# Nanobody edits against a NIPSNAP family protein from Streptomycetaceae

The nanobody covered a helix and the neighboring strand of a NIPSNAP family containing protein from Streptomycetaceae, a surface that mixes hydrophobic and charged side chains. All structures and binding effects came from computation rather than experiment.

Target sequence: MNADGHVHILDQVTLTNDQVSLWLGQFHDRYLPGALGRGMHLDRVWRSPAGRDATTVHILWTLPGIRAFYAMRGAAGADPSVAAFWAATDGYALDRGRRALQPTIPTPTTAPDAETSPGSSARPTPAASTGANA

Starting nanobody: QVQLVETGGGLVQPGGSLKLSCAASGSIFDFWSMGWYRQAPGKQRELVATMFLGDPYISEDSVKGRFTISRDNAKNTVYLQMNSLKPEDTAVYYCNALDPRRRNKQYWGQGTQVTVSS

Predicted complex (target, then binder):
């Protein structure tokens, strides 16, 4: 069986340049420990310009599967500190959003374990739909 | 095994300065964060400062403007420069690091006592 059950979450928070360090500190202090405890794994953090005076912070989370994703959402909904953190962020962020993502999956067929070539893993196979506006 | 070793605590008079150091041992180079928490007797542990993804953050409470965090990447060491110390800064100071490679595991040092008293 293929190991591609992972679910990713992309958070994007756009802040004025002078607020980026503050937001990252508050994220680390007030949000990150709870997120780790709900099974979210911090995978990547990037930033990109959003015009000359603003920056978008991009945060990629990984969860091991769809059951973990729904368990995480349930736990987050039951924790008032989660809502409080995002409300505080909304008090000064220029924009934010969250998207759930799945990896592009090759065509779904059963792949044998013997196909474990380097870095491939087996699963070129599959796939979600390829629609542009899913 | 990652170990965090704090040094630089001690007894100091009000208005004095201390520089805490926390060195990480083991083969970890790229923590998500390294930083400092403190715990006074009878109080909850609180964040003082962190270096997260290369960005310094100082708690906005009573330490802003008096404490500075810095990191020496070559030594896997984070520093807390504490100036204009006050009796209310008396606490055990703990180093913390977040390891991206071990499911974002947190590591804590054993703590170093800082006492500000005349």
């Amino acid at each position: 069986m293929n190991a591609d059950g992972h679910v990713h979450i992309l958070d994007q928070v756009t802040l004025t340049n002078d607020q980026v360090s503050l937001w990252l500190g508050q994220f680390h202090d007030r949000y990150l420990p709870g997120a780790l405890g709900r099974g979210m794994h911090l995978d990547r953090v990037w930033r990109s310009p959003a015009g000359r005076d603003a920056t978008t912070v991009h945060i990629l989370w990984t969860l091991p599967g769809i059951r973990a994703f729904y368990a995480m959402r349930g736990a987050a909904g039951a924790d008032p500190s989660v809502a409080a953190f995002w409300a505080a962020t909304d008090g000064y962020a220029l924009d934010r959003g969250r998207r759930a993502l799945q990896p592009t999956i090759p065509t779904p067929t059963t792949a044998p374990d013997a196909e474990t070539s380097p870095g491939s893993s087996a699963r070129p196979t599959p796939a979600a739909s390829t629609g542009a506006n899913a | 095994q990652v170990q965090l070793v704090e040094t630089g605590g001690g007894l100091v008079q009000p208005g004095g300065s201390l520089k805490l150091s926390c060195a990480a041992s083991g083969s970890i180079f790229d923590f998500w964060s390294m930083g400092w928490y403190r715990q006074a007797p009878g109080k909850q542990r609180e964040l003082v400062a962190t270096m997260f993804l290369g960005d310094p953050y100082i708690s906005e409470d009573s330490v802003k403007g008096r404490f500075t965090i810095s990191r020496d990447n070559a030594k896997n060491t984070v520093y807390l420069q504490m100036n204009s110390l006050k009796p209310e800064d008396t606490a055990v100071y703990y180093c913390n690091a977040l390891d991206p490679r071990r499911r974002n595991k947190q590591y804590w040092g054993q703590g170093t006592q800082v006492t500000v008293s005349s």

Numbering runs sequentially along each chain rather than by an antibody scheme, and residues belong to the nanobody unless assigned to the target. Each step was compared with the working design, the best up to that point.

## Step 1: W32->Y

W32, in CDR1, lay against target strand residues L42, D43 and R44. Modelling of W32->Y indicated impaired binding, and the edit was dropped. The variant could not be placed reliably, so any loss of packing from the smaller ring remained an inference.

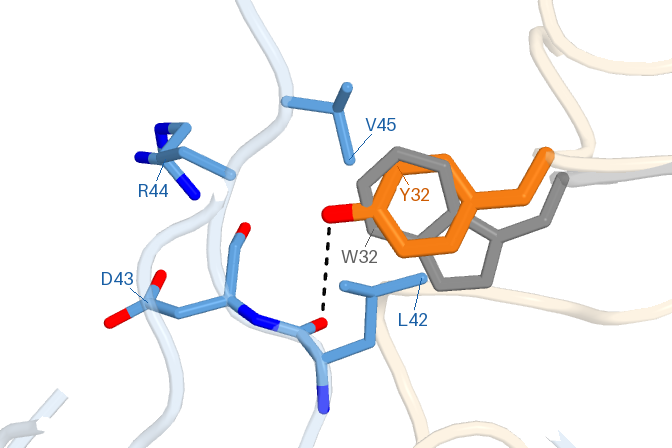
W32->Y beside target L42, D43, R44 and V45, with the old side chain gray, the new one orange and target residues blue. Dashes in these pictures mark polar contacts in a single prediction; only those that persist from model to model count as bonds in the text.

## Step 2: S33->V/Y57->R

S33, in CDR1, hydrogen-bonded to target H28, while Y57, in CDR2, rested on target G25. Together, S33->V/Y57->R tended to worsen predicted binding and were discarded. No dependable pose emerged. Valine lacks serine's hydroxyl and arginine lacks a flat ring to lay against the helix, but neither effect was isolated.

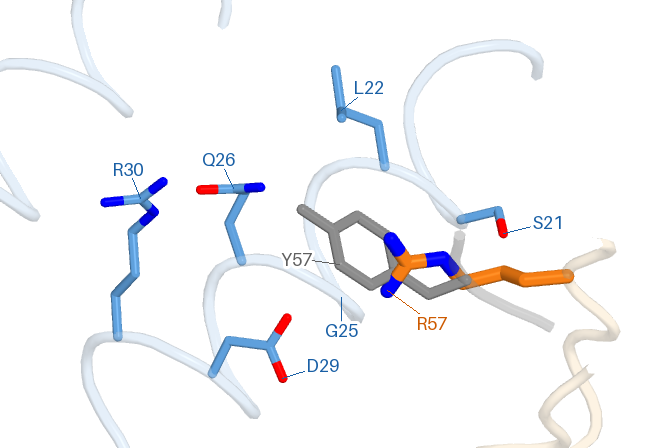
Y57->R near target G25, Q26, D29 and R30.

## Step 3: S59->R

S59, in CDR2, had no consistent target contact. The computed effect of S59->R on binding was favorable, and the edit entered the working design. Arginine reached target D29 and formed a salt bridge, which probably outweighed repulsion from nearby target R30.

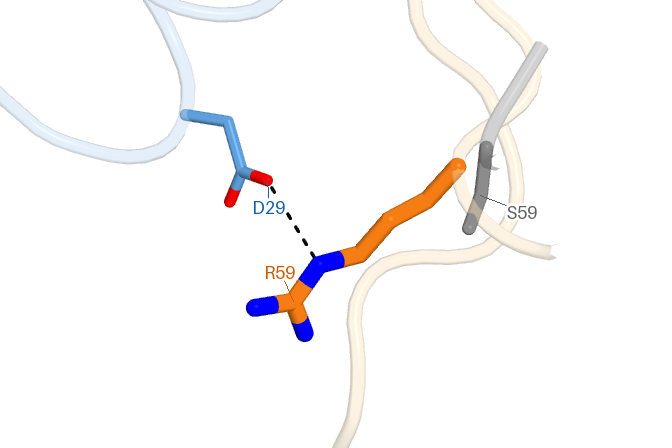
S59->R with target D29.

## Step 4: Y57->F

Y57 now touched target G25, Q26 and D29, and hydrogen-bonded to D29. Checked in silico, Y57->F looked like a wash, so tyrosine stayed. Phenylalanine retained only the G25 contact. The hydroxyl therefore seemed dispensable here, perhaps because the ring did most of the work against the exposed surface at glycine.

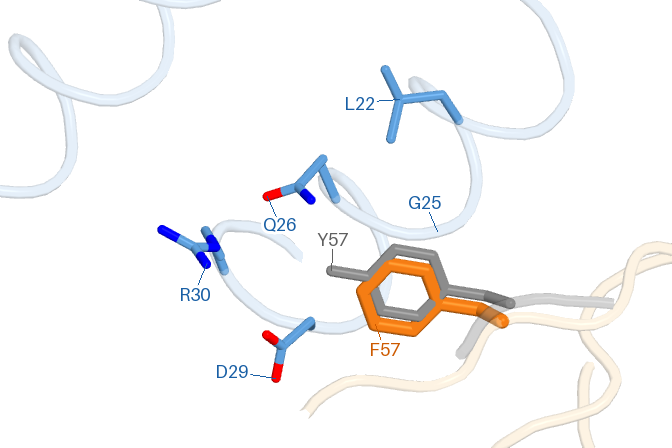
Y57->F near target G25, Q26 and D29.

## Step 5: F52->L

F52, in CDR2, nestled among target L24, F27, H28 and L42, spanning helix and strand. Introducing F52->L gave much looser predicted binding, and F52 was retained. The variant had no well-defined pose. Leucine is hydrophobic too, but probably lacked the breadth and flatness to fill this site.

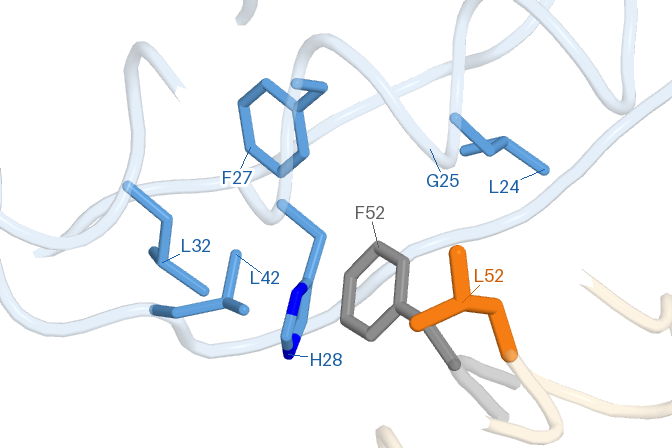
F52->L among target L24, F27, H28 and L42.

## Step 6: W32->Y/D55->L

W32 lay along target L42 through V45. D55, in CDR2, touched target S21 and L24, with a hydrogen bond to S21 and a salt bridge to target R47. Modelling of W32->Y/D55->L indicated greatly improved binding, and both edits were carried forward.

Y32 leaned on target L42 and hydrogen-bonded to the backbone of target L42 and D43. L55 rested against target S21, giving up the polar bonds, and N104 gained contact with target H41. Tyrosine may have anchored the strand edge while leucine avoided the cost of partly burying a charge. Neither could be credited separately: W32->Y alone had been unfavorable before R59 was present, and D55->L was never tried alone.

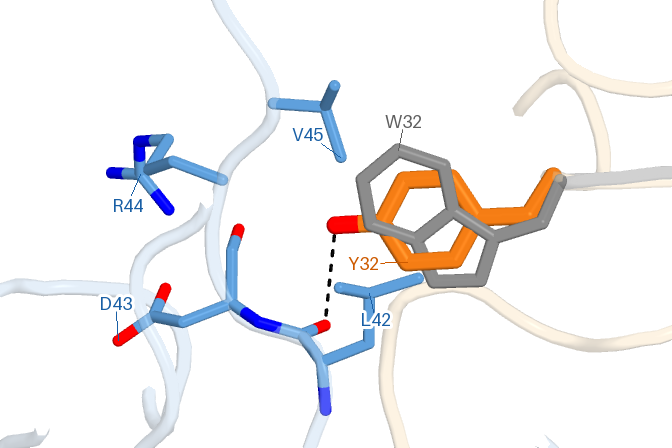
W32->Y beside target L42, D43, R44 and V45.

## Step 7: F52->H

F52 contacted target L24, F27, H28, L32 and L42. F52->H sharply worsened predicted binding and was rejected. No reliable placement was found. Histidine is flat but smaller and more polar, so this result and the leucine variant suggested a need for a large, nonpolar ring.

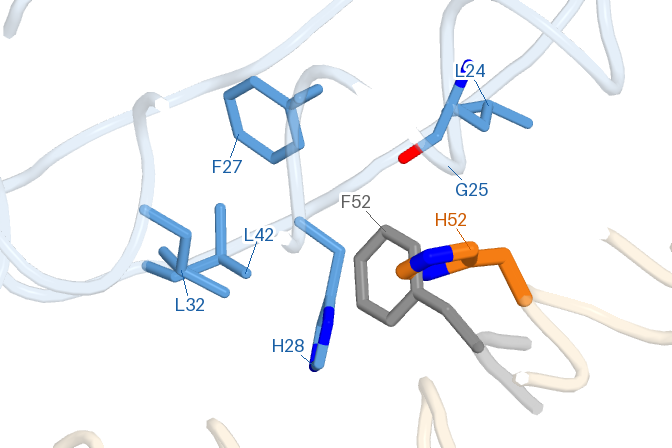
F52->H among target L24, F27, H28, L32 and L42.

## Step 8: R59->F

R59 formed a salt bridge with target D29. The computed effect of R59->F was strongly unfavorable, so arginine stayed. The pose became uncertain. Phenylalanine cannot pair with a carboxylate, and since serine had also fared worse than arginine, charge probably mattered more than bulk.

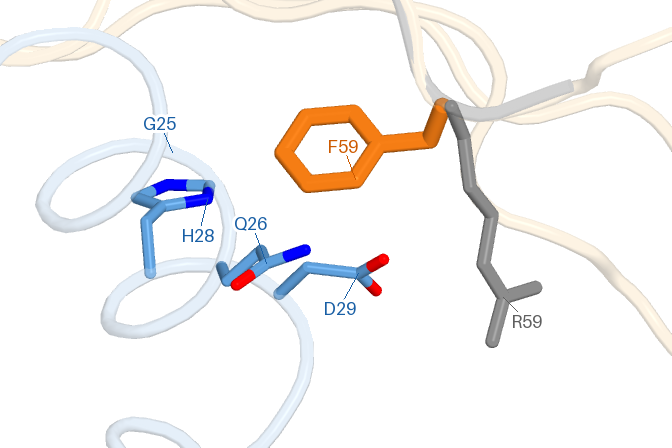
R59->F, with the variant laid onto the earlier design's pose, near target G25, Q26, H28 and D29.

## Step 9: F29->G

F29, in CDR1, made no lasting target contact. In silico, F29->G looked about neutral for binding and was not adopted. Glycine made no lasting contact either, although R59 again lay near the like charge of target R30. Position 29 appeared to contribute little directly.

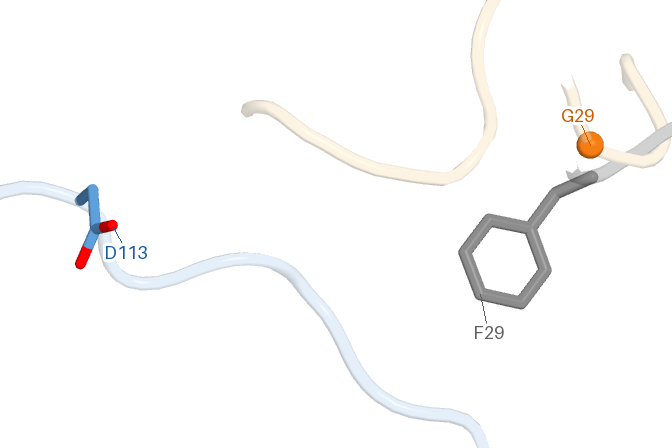
F29->G with target D113.

## Step 10: R101->F

R101, in CDR3, only grazed target H41, D113 and A114. With R101->F introduced, predicted binding was much looser, and the edit was set aside. Phenylalanine found no consistent partner. Attraction to target D113 may have been lost, but such faint contacts did not explain so large a decline.

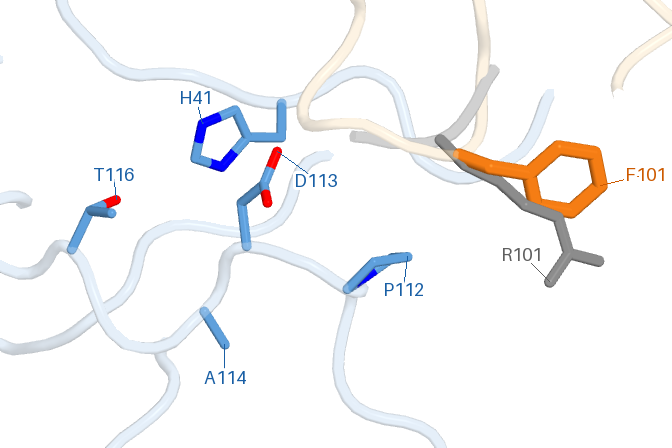
R101->F near target H41, D113 and A114.

## Step 11: Y32->N

Y32 hydrogen-bonded to the backbone of target L42 and D43 and leaned on L42. Modelling of Y32->N indicated severely impaired binding, so Y32 remained. Asparagine merely brushed target L42. Although capable of hydrogen bonding, it was probably too short to replace tyrosine's backbone bonds or its packing.

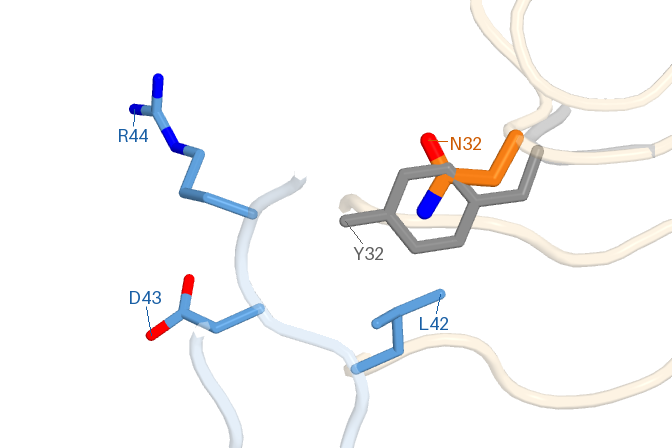
Y32->N beside target L42, D43 and R44.

## Step 12: S33->F/R101->Y

S33 hydrogen-bonded to target H28, and R101 skimmed target H41, D113 and A114. The pair S33->F/R101->Y greatly worsened predicted binding and was dropped.

F33 touched target H28 without the hydrogen bond, Y101 met target R44, and the nanobody shifted. Y32 lost its bond to the target L42 backbone, and Y57 left target D29. New contacts, from F52 to target V45, P56 to target S21 and Y57 to target L22, apparently did not compensate. Crowding at position 33 was plausible, but replacing R101 had already been costly by itself.

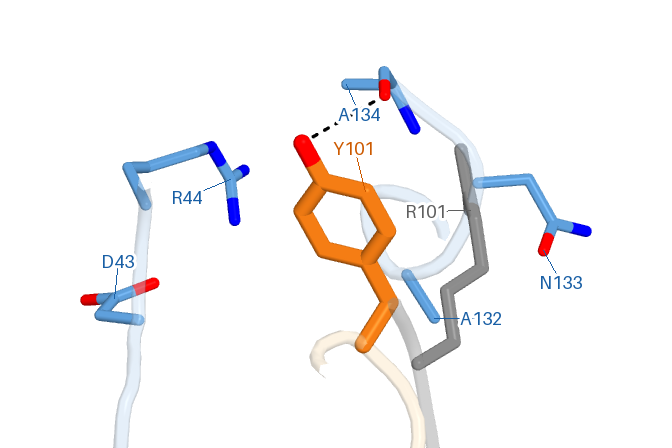
R101->Y, with the old binder laid onto the new pose, near target D43 and R44.

## Step 13: F29->Y/L53->M

F29 had no regular target partner, and L53, in CDR2, sat against target V45. The computed effect of F29->Y/L53->M was unfavorable, and neither edit was kept. Y29 remained unengaged and M53 still touched target V45, while Y57 lost its hydrogen bond to target D29. That bond had seemed dispensable in step 4, so the contacts left the decline unexplained.

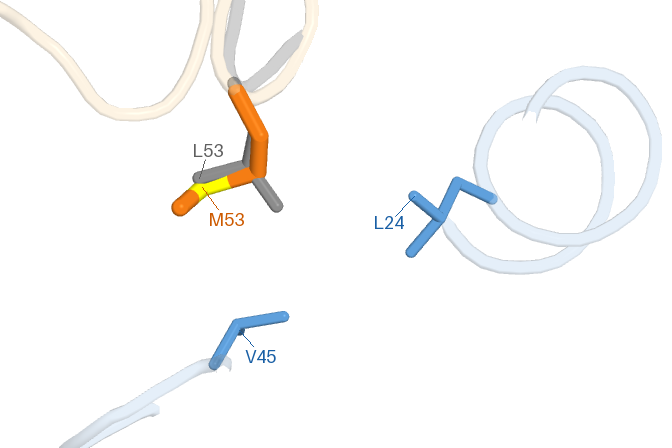
L53->M near target L24 and V45.

## Step 14: P100->K

P100, in CDR3, lightly touched target H41, L42 and T116. Checked in silico, P100->K looked like an upgrade, and it joined the working design. Lysine only grazed target L42, but the pose shifted and L53 gained contact with target L24. Removing proline's backbone constraint may have let the nanobody settle better, making the benefit indirect.

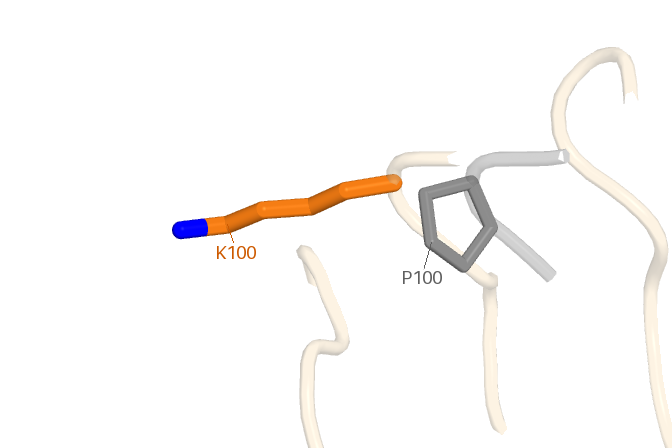
P100->K, with no target residue close enough to be drawn.

## Step 15: S33->L

S33 still touched and hydrogen-bonded to target H28. Introducing S33->L gave far looser predicted binding, so serine was retained. Leucine contacted H28 without the hydrogen bond, and the pose moved, separating L53 from target L24 and Y57 from target D29. As the valine and phenylalanine variants had hinted, this site seemed to suit a small polar residue.

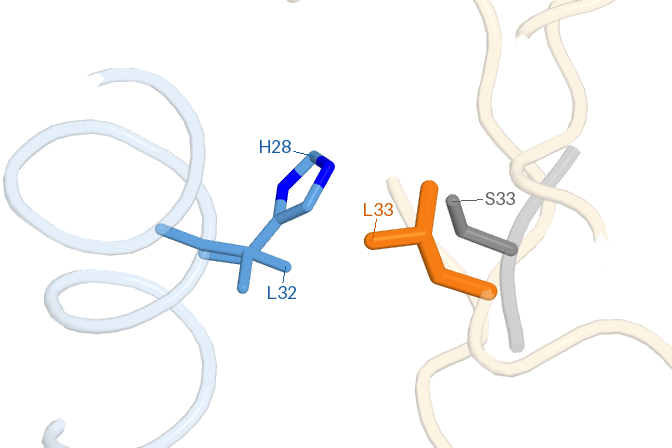
S33->L near target H28 and L32.

## The final design

The best design carried W32->Y/D55->L/S59->R/P100->K. It was predicted to bind far better than the starting nanobody, with a confidently modelled interface.

Final nanobody: QVQLVETGGGLVQPGGSLKLSCAASGSIFDFYSMGWYRQAPGKQRELVATMFLGLPYIREDSVKGRFTISRDNAKNTVYLQMNSLKPEDTAVYYCNALDKRRRNKQYWGQGTQVTVSS

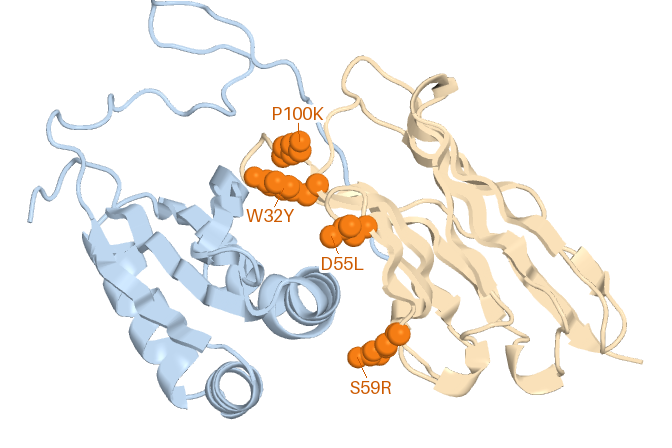
The whole final complex, with the target pale blue, the binder pale orange and side chains that differ from the start as orange spheres.

## What the target favored

Along the helix, the predictions favored a large nonpolar ring at position 52 against target L24, F27 and H28, a small hydrogen-bonding residue at 33 beside target H28, and arginine at 59 paired with target D29. Either tyrosine or phenylalanine served at 57, over target G25. Leucines at 53 and 55 covered target S21, L24 and V45, though their individual contributions were not isolated.

Along the strand, the favored arrangement had Y32, adopted together with L55, bonding to the backbone of target L42 and D43. The unedited N104 also bonded to the target L42 backbone. In CDR3, lysine was preferred to proline at 100 and arginine to phenylalanine at 101, despite little direct contact.

The predictions argued against smaller or more polar residues at 52, hydrophobic bulk at 33, a short side chain at 32, and replacing either R59 or R101 with an aromatic ring.